Nanobody design against a nicotinamidase-related amidase: what each substitution did

The most distinctive residue at this site is a tryptophan on one of the target's helices, a broad aromatic surface beside a loop that contains a proline and a glycine. The target is a nicotinamidase-related amidase from Burkholderiaceae, and the sequence shown may be only one domain of it. The binder is a nanobody. Everything below, the structures as well as the verdicts on binding, was computed from modelled complexes of the two proteins; nothing was measured.

Target sequence: MTIALLVIDFQKGLVATDPLPGDAASVSANVRELTQRARAARVPVIFVQHEDDTLVPGSEAWQIADAAQAQDRDYFVSKRTPDSYLNTALGATLTQLAIQHVVICGYASEFCVDTTTRRAAANGFTVTLVADAHTTHDPRQAARHGGHDPRASQSDAVEHAQLRPAHHRRANSGYHVLRSVTRHAYCPSRRASSAA
Starting binder sequence: QVQLQESGGGLVQAGGSLRLSCAASGTILSSDSMGWYRQAPGKEREFVAAINWSGSTGYADSVKGRFTISRDNAKNTVYLQMNSLKPEDTAVYYCAVLRQDVVRPKQKWYWGQGTQVTVSS

Backbone model:
Amino acid sequence: MTIALLVIDFQKGLVATDPLPGDAASVSANVRELTQRARAARVPVIFVQHEDDTLVPGSEAWQIADAAQAQDRDYFVSKRTPDSYLNTALGATLTQLAIQHVVICGYASEFCVDTTTRRAAANGFTVTLVADAHTTHDPRQAARHGGHDPRASQSDAVEHAQLRPAHHRRANSGYHVLRSVTRHAYCPSRRASSAA
Amino acid sequence: QVQLQESGGGLVQAGGSLRLSCAASGTILSSDSMGWYRQAPGKEREFVAAINWSGSTGYADSVKGRFTISRDNAKNTVYLQMNSLKPEDTAVYYCAVLRQDVVRPKQKWYWGQGTQVTVSS
Repeated sequence: MTIALLVIDFQKGLVATDPLPGDAASVSANVRELTQRARAARVPVIFVQHEDDTLVPGSEAWQIADAAQAQDRDYFVSKRTPDSYLNTALGATLTQLAIQHVVICGYASEFCVDTTTRRAAANGFTVTLVADAHTTHDPRQAARHGGHDPRASQSDAVEHAQLRPAHHRRANSGYHVLRSVTRHAYCPSRRASSAA
Repeated sequence: QVQLQESGGGLVQAGGSLRLSCAASGTILSSDSMGWYRQAPGKEREFVAAINWSGSTGYADSVKGRFTISRDNAKNTVYLQMNSLKPEDTAVYYCAVLRQDVVRPKQKWYWGQGTQVTVSS
């Protein structure tokens, strides 16, 4: 099955500028490992870069974070919505490369990553979401994302995988939904949205 | 192919102003984004300002409120108005053009040769 690595919104202004998102160092190391493995296996690496008034194309904040080791031969797709397919080159690129399976990592876990994951599944792709290679801003939102999420429950067609071998996954003892997909009977309740 | 030539650098007293220009020649696409980076001696090149085709602008935090980027699409020229200059603004300023090919999802950067700005205290 022809695979592509899709790196969502892994941009300096989002993941490499204070305040950093949750687990920024470990997620950055895992994204780097994914891009390295993909290139070694001749798997296409596709970077999706979000544009808005704070992520102006060409600005430092808009650029791919250094940890991902973006290279000229990689693919770069611009987007202006949480959906990486909507009005972008992504769909055509995946078709031209004959991709059937997308492996997804990046930012933000509950937003652009989730939206694009569900869209790819709805478009008929096999989808693997790398549980330890995506993150979100604000630890309170990370905890809220790890609670019951109807979108996650409805995404049984999406496989969650761990990048790190079983030997390394024990470095994190906390309660999280960053692991391989298992049957989710339920999640902890979410806190209210306001903590600001 | 795009060629970029900066001008307008020089020596200025702290608190003064300079206006940099960057003339782009060759084929410039309406989707291209233009901007400025700078590099001080012994430091890495850093972002200063960018403007996309629709006029949206981004600035480094260190220059917000003091610098203004603008572009003249008829002349394929981008400007950087630098006010309230500080000694820490001393650097070589580089014009940049970013092209992201929407047909083939590839990214290409074009750089100028740079112009020196020196701000004395």

Residues are numbered sequentially along each chain, so the binder's numbers don't follow an antibody scheme. The tryptophan is the target's W62, and the nearby loop runs through V56, P57, G58 and S59. In the starting model, the binder's CDR3 did much of the work. L98 packed on P57 and W62, Q107 packed on W62 and F76 and hydrogen-bonded to Q49, and W109 packed on G58. P105 and K106 lay along the strand and loop around Y75. From the framework, Y37 hydrogen-bonded to Q63 and to the backbone of G58, while F47 packed on S59 and E60.

The first mutant carried A50S, in CDR2. The predicted effect was negative, so the starting design remained the best so far. A50 had only grazed the target's loop from V56 to S59. With serine, the model settled on no reliable placement, leaving no new contacts to read. The substitution is small but adds a polar hydroxyl, which may suit this close, mostly nonpolar spot less well.

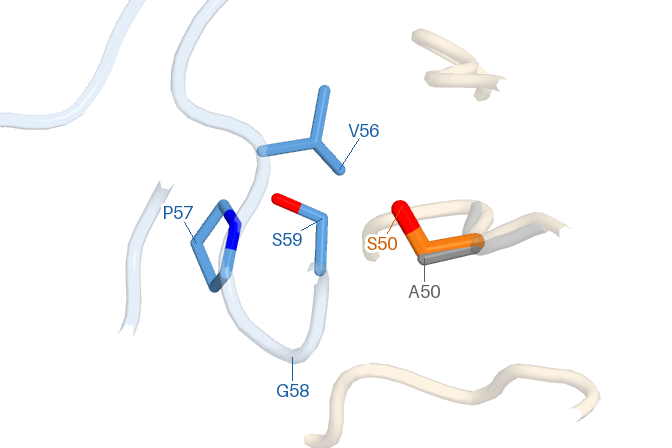
Close-up of A50S laid onto the earlier design's pose, with the old side chain in gray, the new one in orange and the target's V56, P57, G58 and S59 in blue. Each close-up shows one of several predicted models, with close polar atoms joined by dashes; the description keeps to bonds found in a majority of the models.

The next mutant joined two substitutions, S33A in CDR1 and L98Y in CDR3. It was less likely to bind than the starting design, by the model. S33 had packed on the target's P57 and hydrogen-bonded to its backbone through the side chain, and L98 had packed on P57 and W62. Neither new residue was placed with confidence. Alanine cannot make the serine's side-chain hydrogen bond, and tyrosine is larger and more polar than leucine, but the pair doesn't show which change mattered.

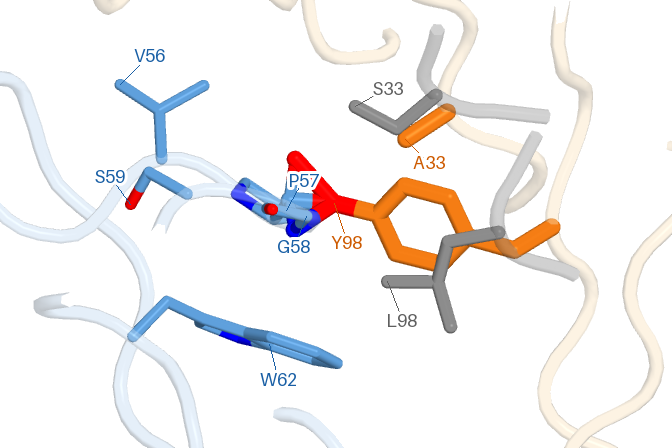
Close-up of S33A/L98Y near the target's V56, P57, G58, S59 and W62.

G58P replaced a glycine of the binder's CDR2, not to be confused with the target's own G58. This mutant was disfavored by the calculation, and the starting design was kept. The glycine had made only slight contact with the target's V56, so little direct contact was at stake. Proline restricts the backbone far more than glycine does, which may have disturbed the loop. The model gave no dependable pose to test that idea.

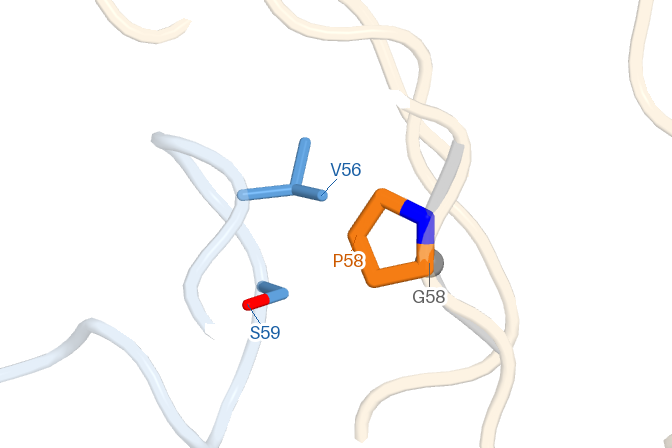
Close-up of the binder's G58P laid onto the earlier design's pose, near the target's V56 and S59.

Q100W/V102L changed two CDR3 positions together. Predicted affinity fell relative to the starting design. Q100 had packed on F76 and hydrogen-bonded to that residue's backbone and to S78, while V102 had lightly touched A89. The mutant's pose was too uncertain to show what replaced these contacts. Tryptophan is much bulkier than glutamine and cannot reproduce its amide's hydrogen bonding, a plausible cost, though the V102L substitution came with it and may share the blame.

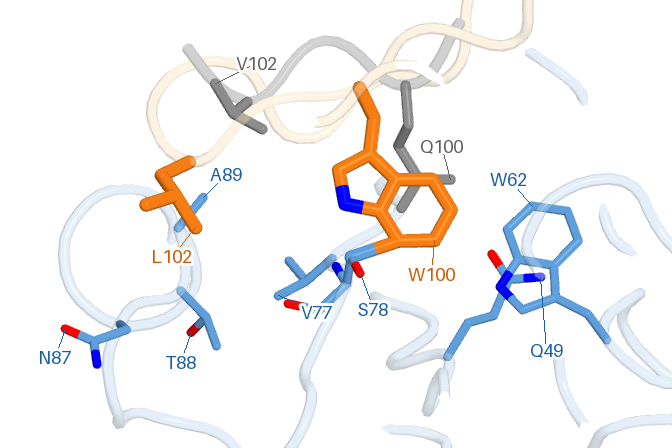
Close-up of Q100W/V102L near the target's Q49, W62, V77, S78, N87, T88 and A89.

W109Y exchanged one aromatic residue for another near the end of CDR3. It was predicted to diminish binding, and the starting design still led. W109 had packed on the target's G58, a residue with no side chain to get in the way of a broad ring. Tyrosine is aromatic too, but smaller, so it may cover that surface less fully. Its own contacts could not be read with any confidence.

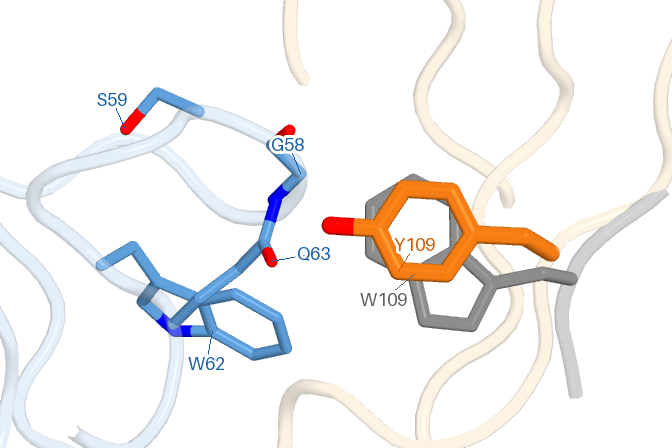
Close-up of W109Y laid onto the earlier design's pose, near the target's G58, S59, W62 and Q63.

S33T returned to CDR1, this time as a single substitution. The predicted effect was negative compared with the starting design. Threonine keeps the hydroxyl that let S33 hydrogen-bond to the backbone of P57, but it adds a methyl group. The likeliest reading is that there was little room for extra bulk against P57, although the model offered no trustworthy pose for the new side chain.

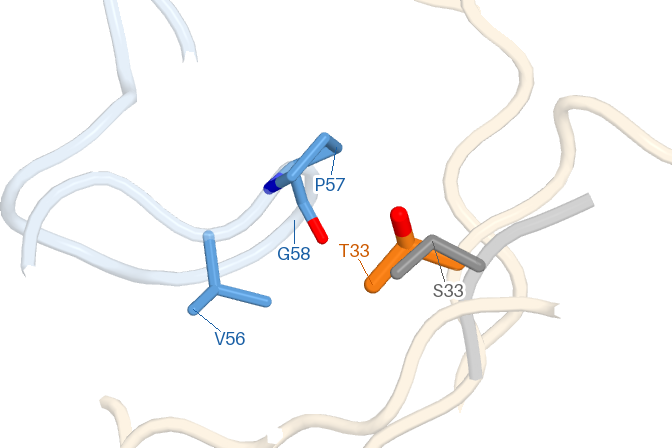
Close-up of S33T laid onto the earlier design's pose, near the target's V56, P57 and G58.

A50Y/W53E put a large aromatic residue and an acidic one into CDR2. The mutant was less likely to bind than the starting design, by the model. A50 had lain lightly against the loop from V56 to S59, and W53 had brushed R80. Charge alone gives no reason for the loss at position 53, since glutamate should attract the target's arginine. Tyrosine's size at position 50 is a possible cause, but the two substitutions were never separated and neither was confidently placed.

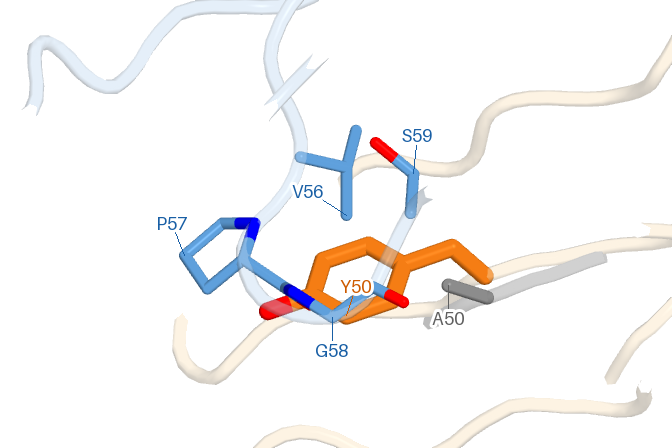
Close-up of A50Y, from the A50Y/W53E mutant, laid onto the earlier design's pose near the target's V56, P57, G58 and S59.

L98W placed a tryptophan where leucine had packed on P57 and W62. It was disfavored by the calculation, so the starting design held its place. An aromatic residue might seem a natural partner for the target's W62, but tryptophan is far larger than leucine and may not have fitted between the target's tryptophan and proline. No settled pose was available to confirm this.

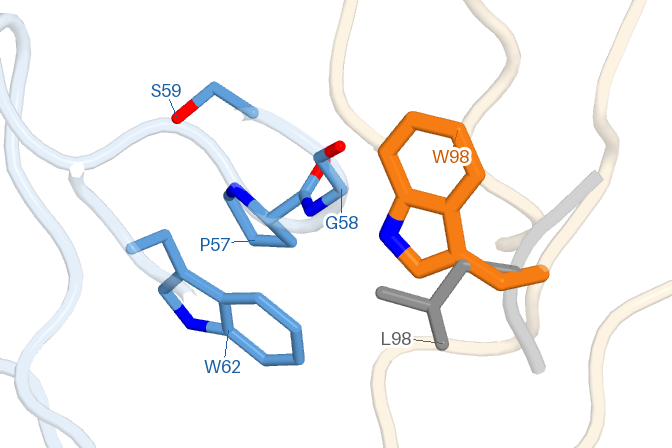
Close-up of L98W laid onto the earlier design's pose, near the target's P57, G58, S59 and W62.

S33A/S54E combined a smaller residue in CDR1 with an acidic one in CDR2. The predicted effect was positive, and this mutant replaced the starting design as the best so far. A33 lost the serine's hydrogen bond but still packed on P57. S54 had held no steady contact with the target, whereas E54 formed a salt bridge with R80, a match of opposite charges that probably helped. A50 also came to pack on G58, while Q100 gave up its packing on F76. Since the substitutions arrived together, the gain can't be assigned to either one.

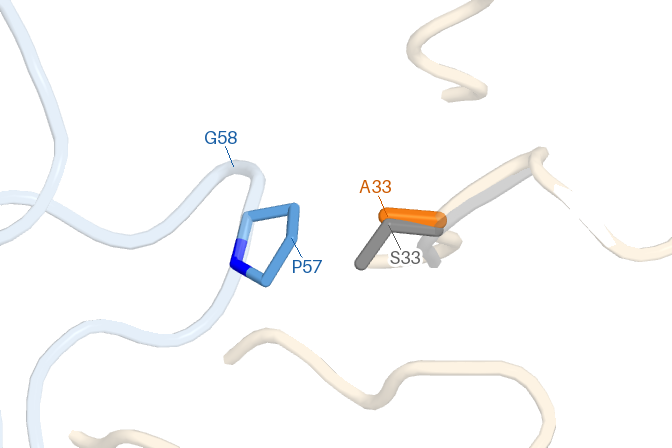
Close-up of S33A, from the S33A/S54E mutant, near the target's P57 and G58.

K106V, made on that new best design, removed a positive charge from CDR3. Predicted affinity fell sharply. K106 had packed on Y75 and used its side chain to hydrogen-bond to the backbone of R73 and D74. Valine is short and nonpolar and can form no such side-chain hydrogen bonds, which fits the large loss. The S33A/S54E design was retained.

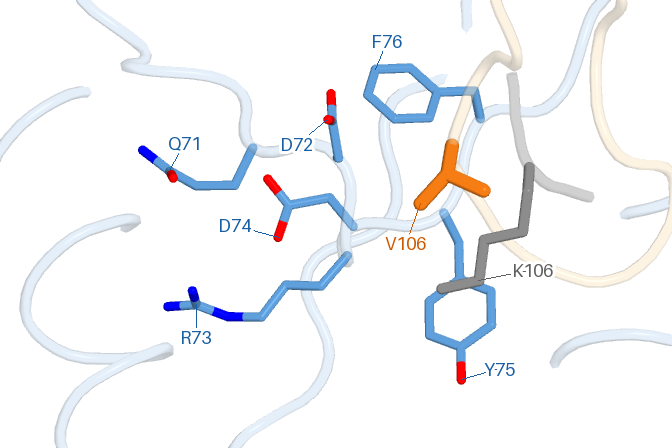
Close-up of K106V laid onto the earlier design's pose, near the target's Q71, D72, R73, D74, Y75 and F76.

N52H altered a CDR2 residue that had made only light contact with V56 and P57. By the model, the mutant was much less likely to bind than the best design so far. Histidine is larger than asparagine and may have crowded the target's loop, but contacts this slight do not really explain so large a drop, and the new pose was unclear.

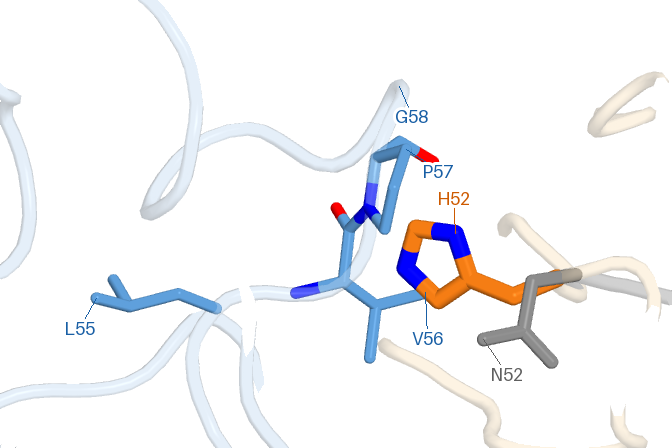
Close-up of N52H laid onto the earlier design's pose, near the target's L55, V56, P57 and G58.

Q100L tested this CDR3 position on its own. It was strongly disfavored by the calculation against the S33A/S54E design. There, Q100 hydrogen-bonded to E51 and S78 and packed on W62. Leucine is close to glutamine in size but has no polar group in its side chain, so the lost hydrogen bonds are the likely problem. Its modelled position was too doubtful to show any compensating contact.

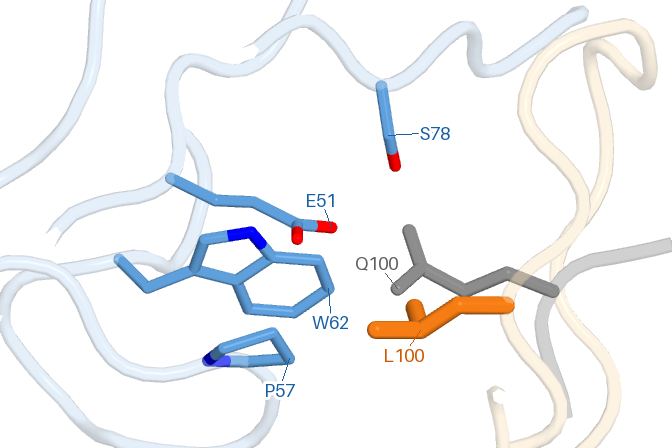
Close-up of Q100L laid onto the earlier design's pose, near the target's E51, P57, W62 and S78.

Y59K/L98W paired a charged residue in CDR2 with tryptophan at position 98. The mutant was predicted to diminish binding by a wide margin, and the best design so far was unchanged. Y59 had no steady contact with the target, while L98 still packed on P57 and W62. L98W had already lowered predicted affinity alone in the starting design, so its size may again have counted against it, but the part played by Y59K remains unknown.

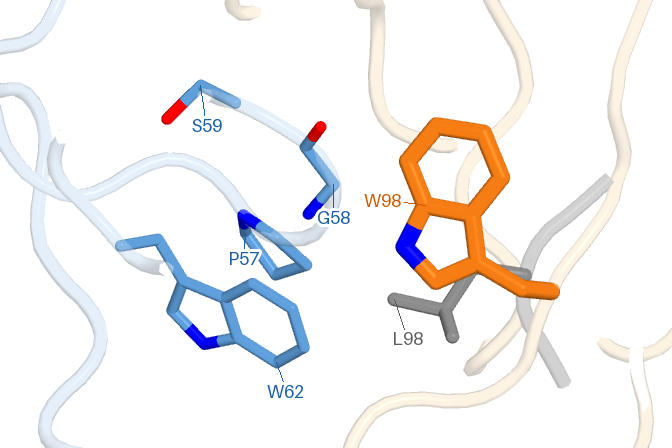
Close-up of L98W, from the Y59K/L98W mutant, laid onto the earlier design's pose near the target's P57, G58, S59 and W62.

K106R kept the positive charge at position 106 but changed the side chain that carried it. Predicted affinity again fell far below that of the S33A/S54E design. Arginine can also donate hydrogen bonds, so loss of charge cannot be the reason here. Its bulkier head group may not have fitted where lysine reached the backbone of R73 and D74 and packed on Y75, but the model left its placement unresolved.

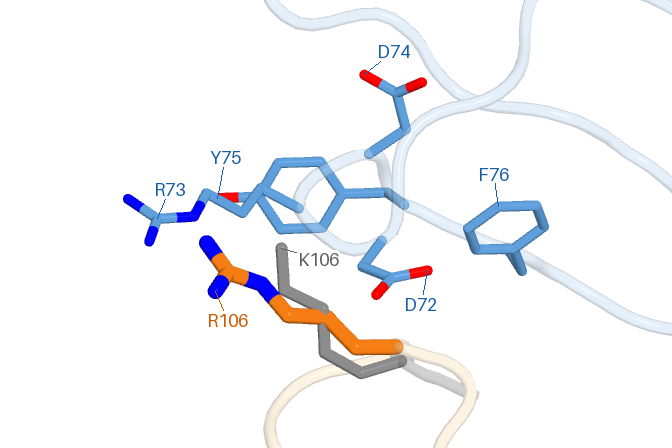
Close-up of K106R near the target's D72, R73, D74, Y75 and F76.

P105A trimmed the neighboring CDR3 residue to alanine. It was predicted to boost binding by a large margin and became the best design so far, now carrying S33A, S54E and P105A. The contacts do not explain the size of this gain. Like P105 before it, A105 packed on Y75 and T93 and shared a backbone-to-backbone hydrogen bond with F76. Elsewhere, Q100 even lost its packing on W62.

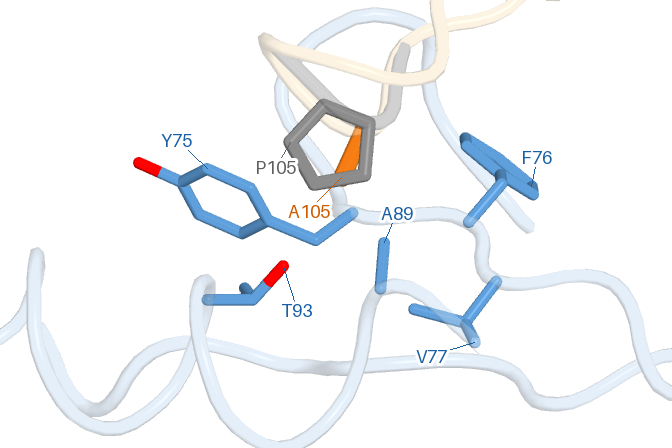
Close-up of P105A near the target's Y75, F76, V77, A89 and T93.

S56L exchanged a small polar residue of CDR2 for a larger nonpolar one. The mutant was strongly favored by the calculation and was carried forward in its turn. S56 had only skimmed the target's V56, whereas L56 packed on both V56 and D53. Added nonpolar contact with the valine is a reasonable explanation. W109 lost its packing on Q63, yet the predicted effect overall was still clearly positive.

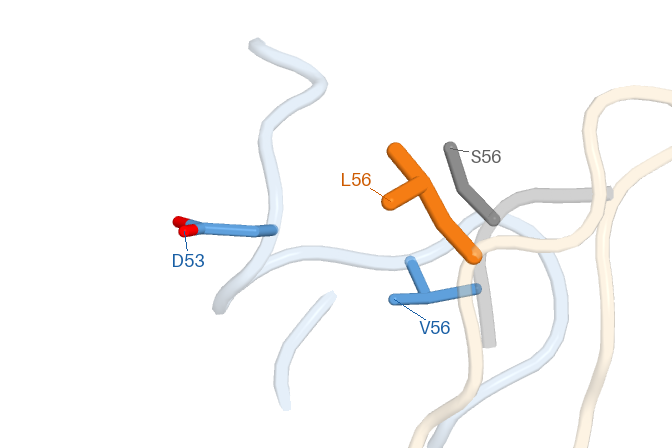
Close-up of S56L near the target's D53 and V56.

A33L enlarged the CDR1 residue that packed on P57. Predicted affinity dropped steeply, and the design with L56 remained the best so far. Leucine is nonpolar like alanine, so polarity is not the issue; its greater bulk probably is, in keeping with the earlier result for threonine. No dependable pose emerged for the new side chain.

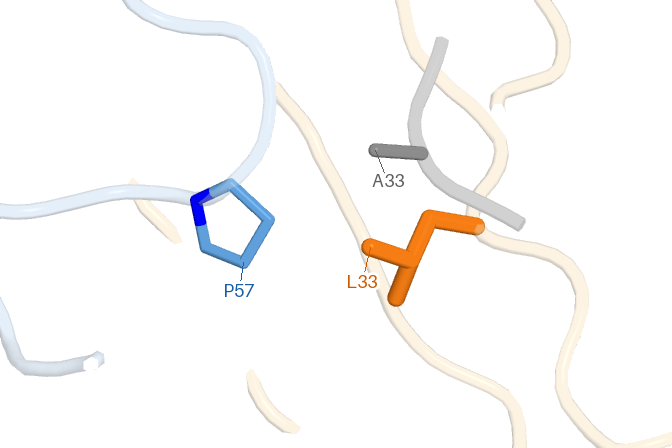
Close-up of A33L near the target's P57.

The overall best design was therefore the one carrying S33A, S54E, S56L and P105A, and its predicted binding was far better than that of the starting design. Its interface was modelled with confidence.

Final binder sequence: QVQLQESGGGLVQAGGSLRLSCAASGTILSSDAMGWYRQAPGKEREFVAAINWEGLTGYADSVKGRFTISRDNAKNTVYLQMNSLKPEDTAVYYCAVLRQDVVRAKQKWYWGQGTQVTVSS

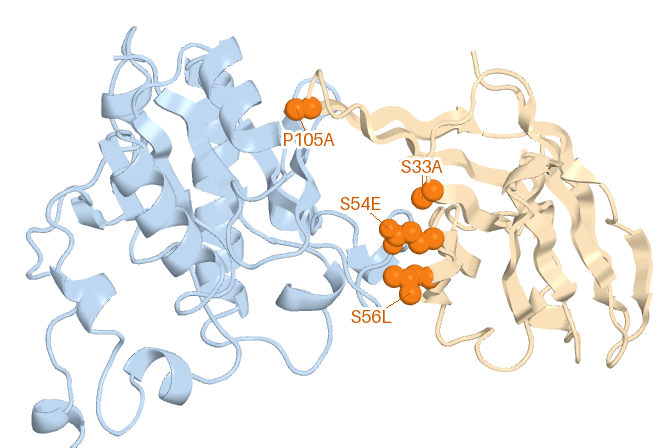
The whole final complex, with the target in pale blue, the binder in pale orange and the side chains that differ from the starting design as orange spheres.

What this target wants from a binder, as far as the predictions go, is a close fit around P57, G58 and W62, with polar and charged contacts at the edges. They favor alanine at binder position 33, although its gain came alongside S54E; the larger threonine and leucine both lost there. They favor keeping alanine at 50, where serine lost alone and tyrosine lost in a pair. Leucine suits position 98, facing P57 and W62: tryptophan failed alone, and tyrosine failed in company. Tryptophan at 109 is favored over tyrosine against the target's G58.

At the edges, glutamate at 54 can pair with R80, and leucine at 56 can cover V56 and D53. Glutamine at 100 should keep its polar side chain for E51 and S78, and lysine at 106 is favored over both valine and arginine beside R73, D74 and Y75. Alanine at 105 is strongly favored over proline, for reasons the contacts don't reveal. The predictions also favor leaving N52 and the binder's G58 alone, despite their slight contacts. Y37, F47 and Q107 contribute contacts throughout but were never varied, so their importance is untested. The main things to avoid are extra bulk against P57, loss of hydrogen-bonding groups at 100 and 106, and the assumption that a similar residue will do: serine for alanine, tyrosine for tryptophan and arginine for lysine were all predicted to weaken binding.